Target, prostaglandin E synthase 2 from asterids (possibly a single domain): MAMYFVSTKLKKKHNITDERAALYEAAETWVDALKGREFLGGAKPNLADLAVYGVLRPIRYLKSGRDMVERTRIGDWYADADA

Starting binder, a 126-residue nanobody (VHH): QVQLQESGGGLVQAGGSLRLSCAASERISSNLILGWFRQGPGKEREFAAAIDWSDGNTYYADSVKGRFTISRDNDKNTVYLQMNSLKPDDTAVYYCAALLALLRHLAGLDPLYLYWGQGTQVTVSS

Co-folded model of the target and the binder:
């Protein structure tokens, strides 16, 4: 009984860690695709910029969103897209 | 940066089959969806199929459902498009492309895809 509870908690903890790692990896992949441009569309956002920001905007004030900005290179783009 | 290279295109008679491959230059992240688009003569590029690299879920355009099957080989960093019951209207350059999985609900929209292959020509004769 106790062994099942411990195993279940470890699996839940790893799933939460996996979700954060996936978020940070997606943020880094996105920044790599920018190739140094302010937006994927260059000086102005294109449809892809709007779509990615639309998915990421809801978390900007959450701990996960603040951690994403702190731990990845997405912060400049994220701030610019918010403007 | 991921580079995508398509292969397997060619000339085939109507009713025939071809299998396209798309090899990635480096490990494909579980945060990506790999898709196939095609552009026929005088037509706009259109979505054909996509696969979520993380869970294997697949998506198909209505025009290819039941005839095309997308699949993956994680060990080879390769996506396949099995095309059966080919029709002359399937004649197109087929492009492999990559999308962030966070946009999976929009997998049919080619402007959202980050990386594109060079394309492989498929010609279906009558």
């Amino acid at each position: 009984m106790a062994m099942y509870f411990v195993s279940t908690k470890l699996k839940k903890k790893h799933n939460i860690t996996d979700e954060r790692a996936a978020l940070y990896e997606a943020a880094e992949t996105w920044v790599d695709a920018l190739k140094g441009r302010e937006f994927l569309g260059g000086a102005k956002p294109n449809l892809a910029d709007l779509a990615v920001y639309g998915v990421l905007r809801p978390i900007r004030y959450l701990k996960s969103g603040r951690d994403m900005v702190e731990r990845t290179r997405i912060g400049d783009w994220y701030a610019d897209a918010d403007a | 940066q991921v580079q995508l290279q398509e292969s397997g295109g060619g000339l085939v008679q109507a009713g025939g089959s071809l299998r396209l491959s798309c090899a990635a230059s480096e490990r494909i992240s579980s945060n990506l969806i790999l898709g196939w688009f095609r552009q026929g003569p005088g037509k706009e590029r259109e979505f054909a199929a996509a696969i979520d690299w993380s869970d294997g879920n697949t998506y198909y355009a209505d025009s290819v459902k039941g005839r095309f099957t997308i699949s993956r080989d994680n060990d080879k960093n390769t996506v396949y498009l099995q095309m059966n019951s080919l029709k002359p209207d399937d004649t197109a350059v087929y492009y492999c492309a990559a999308l962030l999985a966070l946009l999976r609900h929009l997998a049919g929209l080619d402007p959202l895809y980050l990386y594109w292959g060079q394309g492989t020509q498929v010609t279906v004769s009558s």

The site is mostly helical. One stretch of the target contributes A22, E25, A26, T29, W30, D32 and A33, another contributes L47, A48, A51, V52, V55 and L56, and L40 lies in a loop. Numbering is sequential along each chain, not by an antibody scheme, and substitutions always refer to the binder. The starting nanobody is the first lead.

All structures and binding effects here, however plausible, are computed rather than measured.

## Design 1: S29T/L112F/Y115N

In CDR1, S29 hydrogen-bonds to target E25. In CDR3, L112 rests against target L47, A48 and A51, and Y115 against A33. Carrying S29T/L112F/Y115N, the binder is probably much weaker than the current lead. No reliable pose emerges. Phenylalanine may be too bulky for the leucine's place, but the three effects cannot be separated.

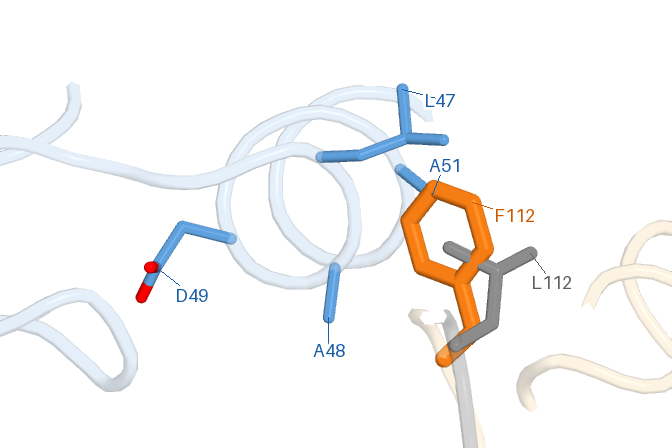
L112F overlaid on the lead's pose near target L47, A48 and A51, with the old side chain gray, the new one orange and target residues blue. These views use one predicted model apiece and draw its polar contacts as dashes; the text goes by what most predictions agree on, which may be fewer bonds.

## Design 2: L100R

CDR3 residue L100 lies against target T29 and W30. The modeled complex suggests that L100R greatly loosens binding relative to the current lead. The binder has no well-defined placement, plausibly because a long, charged side chain is costly to bury beside the tryptophan.

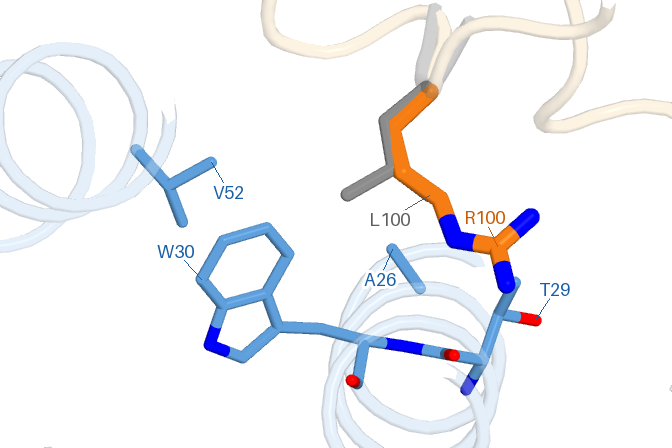
L100R overlaid on the lead's pose, with target A26, T29, W30 and V52.

## Design 3: L103P

L103, also in CDR3, covers target A51 and V52. The binder with L103P should bind far less avidly than the current lead. Its position on the target becomes uncertain. Proline shortens the hydrophobic reach and restricts the backbone, and either could disturb the loop's fit.

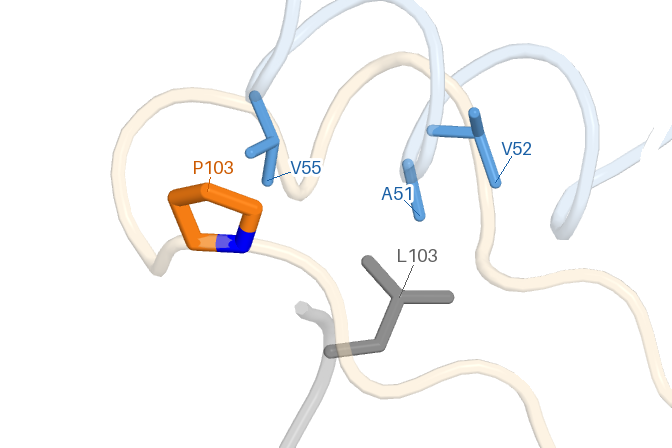
L103P overlaid on the lead's pose, with target A51, V52 and V55.

## Design 4: L112R

Binder L112 occupies the nonpolar patch formed by target L47, A48 and A51. Engineered into the current lead, L112R is predicted to loosen binding sharply. The complex cannot be modeled with confidence, likely because these aliphatic side chains offer nothing to offset a buried charge.

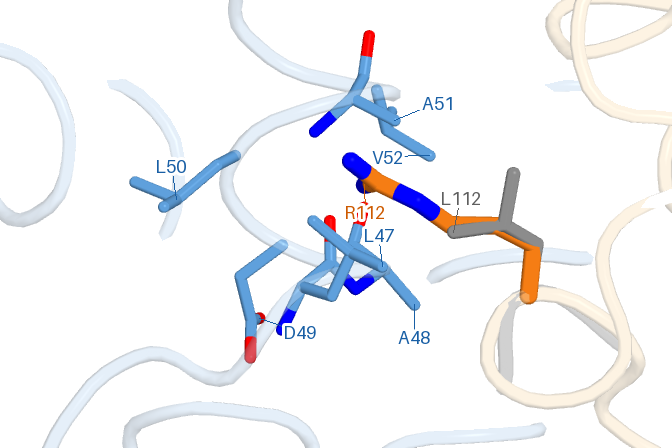
L112R overlaid on the lead's pose, with target L47 through V52.

## Design 5: L100P

Proline replaces the binder leucine that meets target T29 and W30. From what the model says, L100P likely diminishes binding relative to the current lead. The drop is smaller than with arginine, though the pose is again unresolved. Nonpolar character alone seems insufficient without leucine's reach and backbone freedom.

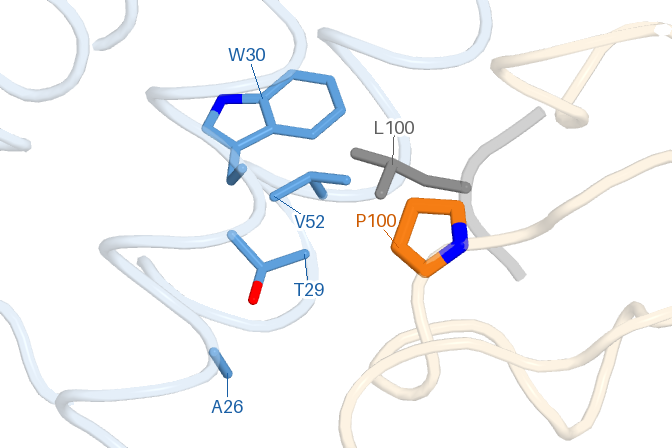
L100P, with target A26, T29, W30 and V52.

## Design 6: S29R/N31Y/L103M

Binder S29 hydrogen-bonds to target E25. N31, also in CDR1, lies against E25 and hydrogen-bonds to its backbone and to target T29, while L103 contacts target A51 and V52. Carrying S29R/N31Y/L103M, the binder is probably weaker than the current lead.

Binder R29 forms a salt bridge with E25. Y31 lies along target E25, A26 and T29, keeping the T29 hydrogen bond but losing the backbone one. M103 extends to target V55, and binder Y115 gains contact with T29. The lost bond may matter, but this broader set of contacts does not readily explain the decline.

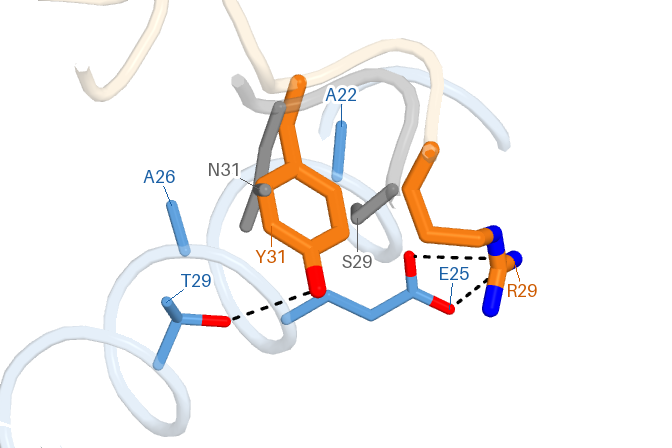
N31Y and S29R, with target A22, E25, A26 and T29.

## Design 7: S29G/L100Q

These substitutions remove the binder serine bonded to target E25 and the leucine against target T29 and W30. The modeled complex suggests that S29G/L100Q binds much more loosely than the current lead. No dependable pose is found. Given the other results at position 100, the polar glutamine is the likelier cause, although it is not tested alone.

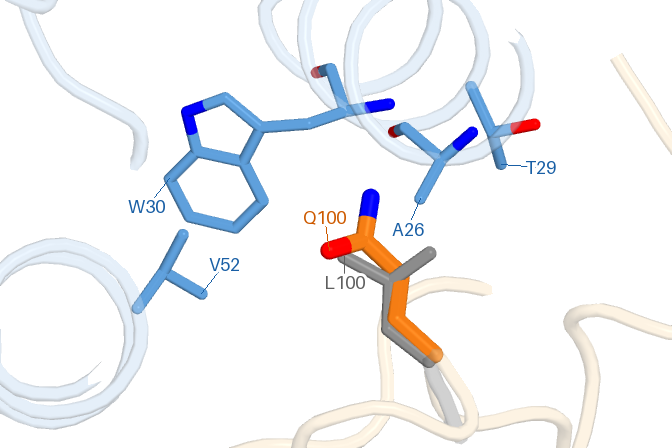
L100Q overlaid on the lead's pose, with target A26, T29, W30 and V52.

## Design 8: S29G/N31S

Binder S29 and N31 both hydrogen-bond to target E25, and N31 also bonds to target T29. The binder with S29G/N31S should bind about as avidly as the current lead. G29 only grazes E25. S31 sits against target E25 and A26 and keeps the T29 bond, while binder L102 gains contact with A26. The two bonds to E25 thus appear dispensable or compensated, which points further toward L100Q in design 7.

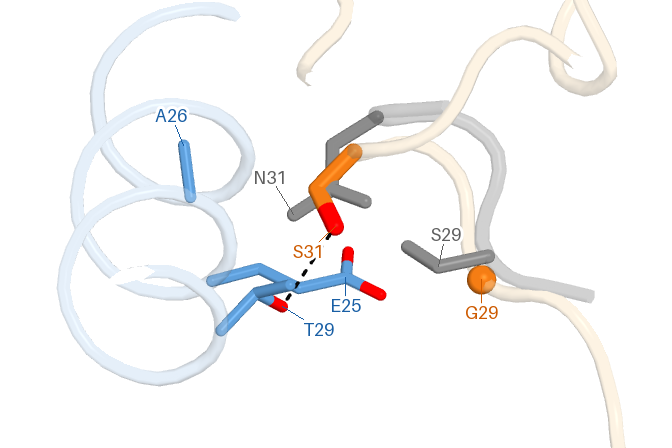
N31S and S29G, with target E25, A26 and T29.

## Design 9: L100V/L106M/Y115E

All three positions are in CDR3: L100 meets target T29 and W30, L106 brushes A51, and Y115 contacts A33. Engineered into the current lead, L100V/L106M/Y115E is expected to loosen binding severely. The binding mode is unresolved. Valine may be too short to replace leucine, and glutamate could be repelled by target D32, but neither effect is isolated.

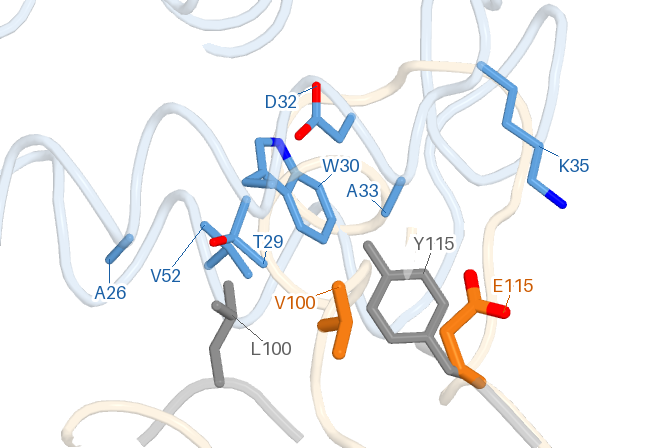
L100V and Y115E overlaid on the lead's pose, with target residues including T29, W30, D32 and A33.

## Design 10: P111W

CDR3 residue P111 rests on target L47. From what the model says, P111W likely leaves binding far weaker than the current lead's. The binder finds no convincing placement. The large indole may crowd L47, or the loop may need proline's rigidity to position the neighboring L112.

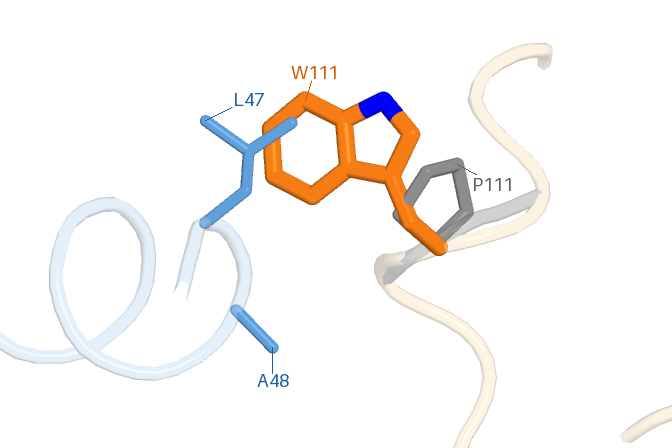
P111W overlaid on the lead's pose, with target L47 and A48.

## Design 11: N31H

Binder N31 contacts target E25 and hydrogen-bonds to its backbone and to target T29. Carrying N31H, the binder is probably stronger than the current lead, and it becomes the new lead.

H31 keeps the T29 bond, gives up the backbone bond, and lies across target E25, A26 and T29. A compact polar ring plausibly covers more of the helix while still hydrogen-bonding. Tyrosine makes similar contacts in design 6, so its greater size or the accompanying substitutions may account for the difference.

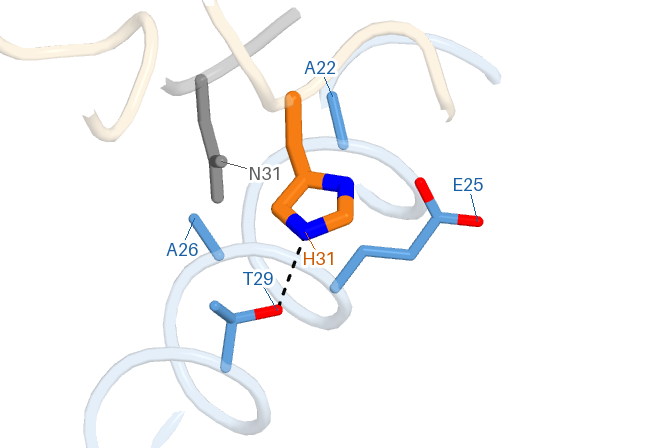
N31H, with target A22, E25, A26 and T29.

## Design 12: L100G

In the new lead, binder L100 contacts target A26 as well as T29 and W30. The modeled complex suggests that L100G greatly loosens binding compared with that lead. No trustworthy pose remains. Removing the side chain presumably leaves a cavity, in keeping with a need for leucine's size and shape.

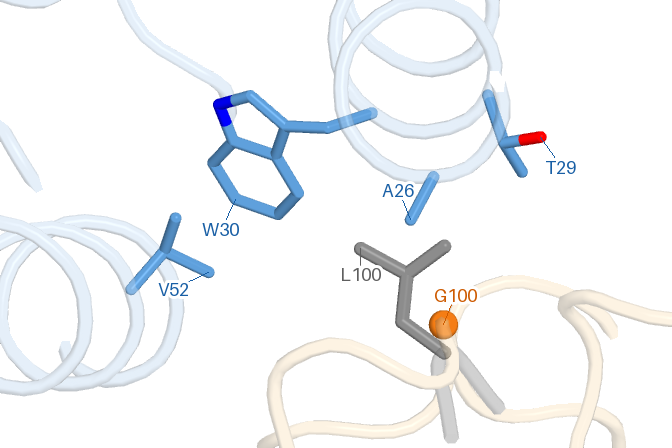
L100G, with target A26, T29, W30 and V52.

## Design 13: N57S

N57, in CDR2, has no persistent contact with the target. The binder with N57S should bind about as avidly as the current lead. Serine makes no lasting contact either, as expected for a small polar exchange outside the interface. The lead keeps N57.

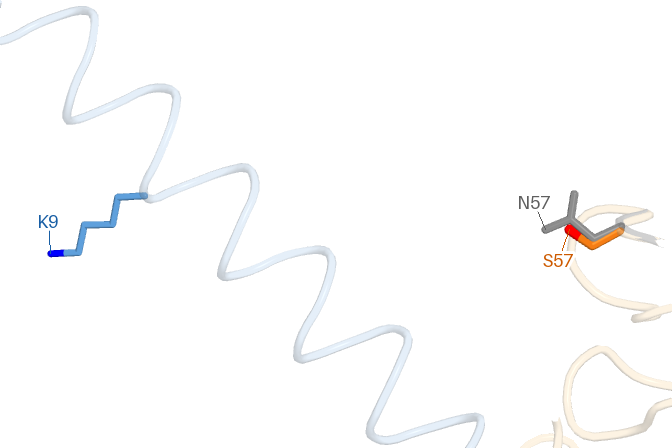
N57S, with target K9.

## Design 14: S29G/L32R/Y115S

Binder S29 hydrogen-bonds to target E25, L32 in CDR1 has no regular contact, and Y115 now only skims target T29, D32 and A33. Engineered into the current lead, S29G/L32R/Y115S is predicted to tighten binding, and all three substitutions are carried forward.

G29 and S115 make no sustained contact, and R32 just reaches target T29. Framework residue Q1, however, now hydrogen-bonds to the backbone of target T29 and rests on A33. Removing the tyrosine may make room for the binder's N-terminus, though no single substitution can be credited.

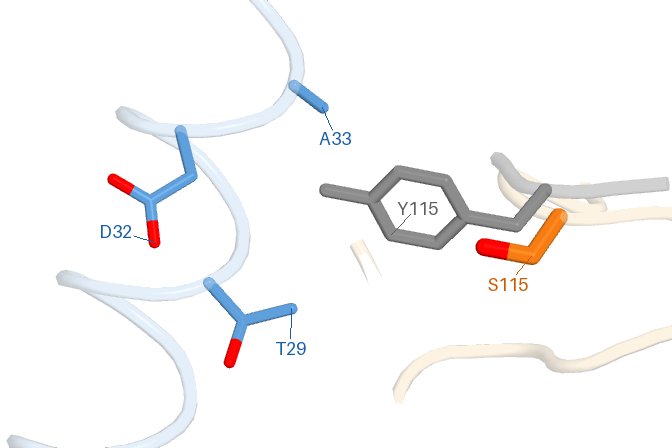
Y115S, with target T29, D32 and A33.

## Design 15: L103R

Binder L103 still covers target A51 and V52. From what the model says, L103R likely weakens binding greatly relative to the current lead. The pose becomes indeterminate. As with proline, leucine's nonpolar fit is presumably lost, this time with the added cost of a charge on a hydrophobic surface.

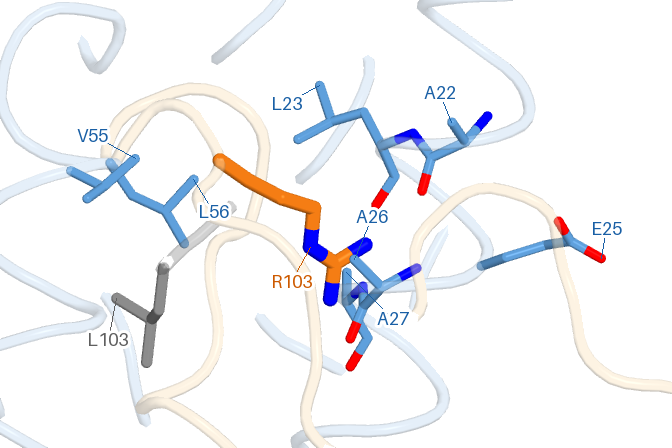
L103R overlaid on the lead's pose, with target residues including A22, E25, A26, V55 and L56.

## Design 16: L106S/A107L

In CDR3, L106 makes glancing contact with target A51, and A107 has no stable contact. Carrying L106S/A107L, the binder is probably stronger than the current lead, and it takes over as lead. Neither new residue engages the target consistently, so contacts do not explain the gain. An effect on loop conformation is possible.

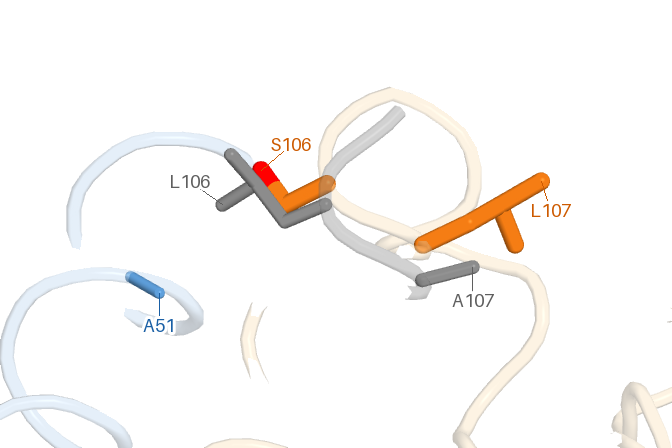
L106S and A107L, with target A51.

## Design 17: H31M/L103F

Binder H31 now spans target A22, E25, A26 and T29, hydrogen-bonding to E25 and T29, while L103 lies on target A51 and V52. The modeled complex suggests that H31M/L103F binds far more loosely than the current lead. No credible pose results. Methionine cannot reproduce histidine's hydrogen bonds, and phenylalanine may overfill the leucine's space; either or both could be responsible.

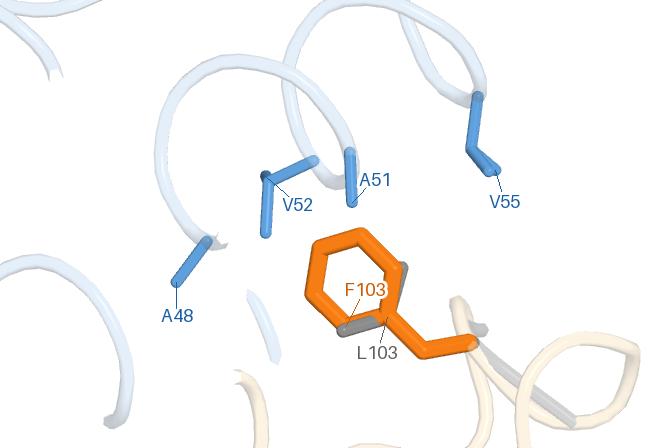
L103F overlaid on the lead's pose, with target A48, A51, V52 and V55.

## Design 18: H31P/L112M

This pair replaces the binder histidine bonded to target E25 and T29 and the leucine on target L47, A48 and A51. The binder with H31P/L112M should bind far less avidly than the current lead.

M112 retains the leucine's partners, and binder L114 gains contact with target L40. P31 touches only target E25 and A26, without hydrogen bonds, and binder R27 loses its salt bridge to E25. The losses cluster in CDR1, suggesting proline as the main cause, though it is not tested alone.

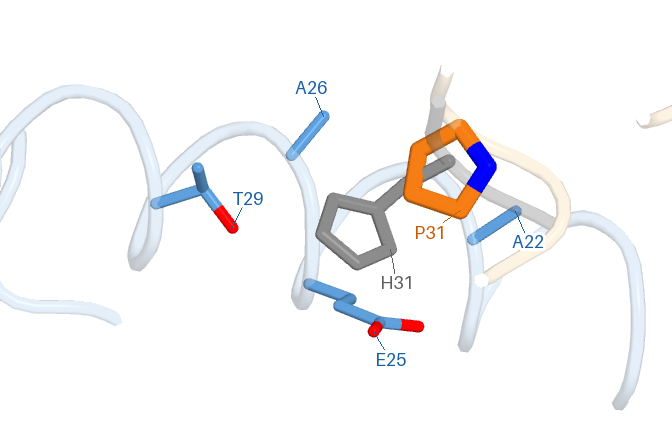
H31P, with target A22, E25, A26 and T29.

## Final design and target preferences

The best design overall is design 16, which combines S29G/N31H/L32R/L106S/A107L/Y115S. It has a confidently modeled interface and is predicted to bind much more strongly than the starting nanobody.

Final sequence: QVQLQESGGGLVQAGGSLRLSCAASERIGSHRILGWFRQGPGKEREFAAAIDWSDGNTYYADSVKGRFTISRDNDKNTVYLQMNSLKPDDTAVYYCAALLALLRHSLGLDPLYLSWGQGTQVTVSS

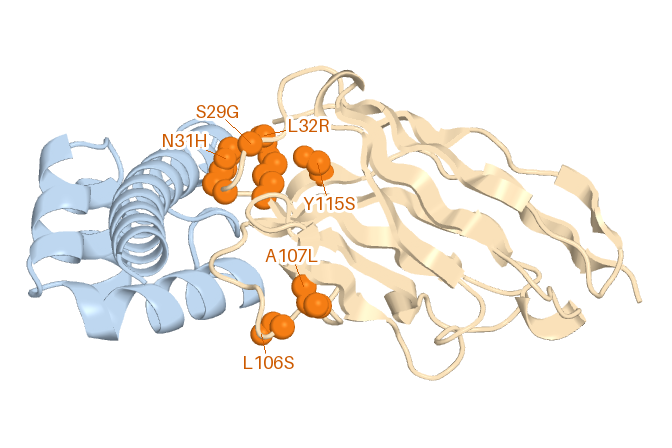
The final complex, with the target pale blue, the binder pale orange and side chains that differ from the start as orange spheres.

The predictions favor an aliphatic CDR3 surface against the target helices. Binder L100 meets target A26, T29 and W30; L103 covers A51 and V52; and P111 and L112 cover the patch around L47. No design that alters these four positions matches its lead. Binder L102, against target A26, V52 and V55, and L114, against W30 and A33, complete the surface but are never varied.

Beside that surface, the predictions favor polar partners for target E25 and T29. Histidine is preferred at binder position 31, where it both covers the helix and hydrogen-bonds. In the final model, binder R27 pairs with E25, and Q1 bonds to the backbone of target T29. Binder positions 29, 57, 106 and 115 accept small side chains in the combinations tried.

The changes to avoid, by these predictions, are arginine at binder positions 100, 103 or 112, proline at 100 or 103, glycine at 100, tryptophan at 111 and, less certainly, a side chain at 31 that cannot hydrogen-bond.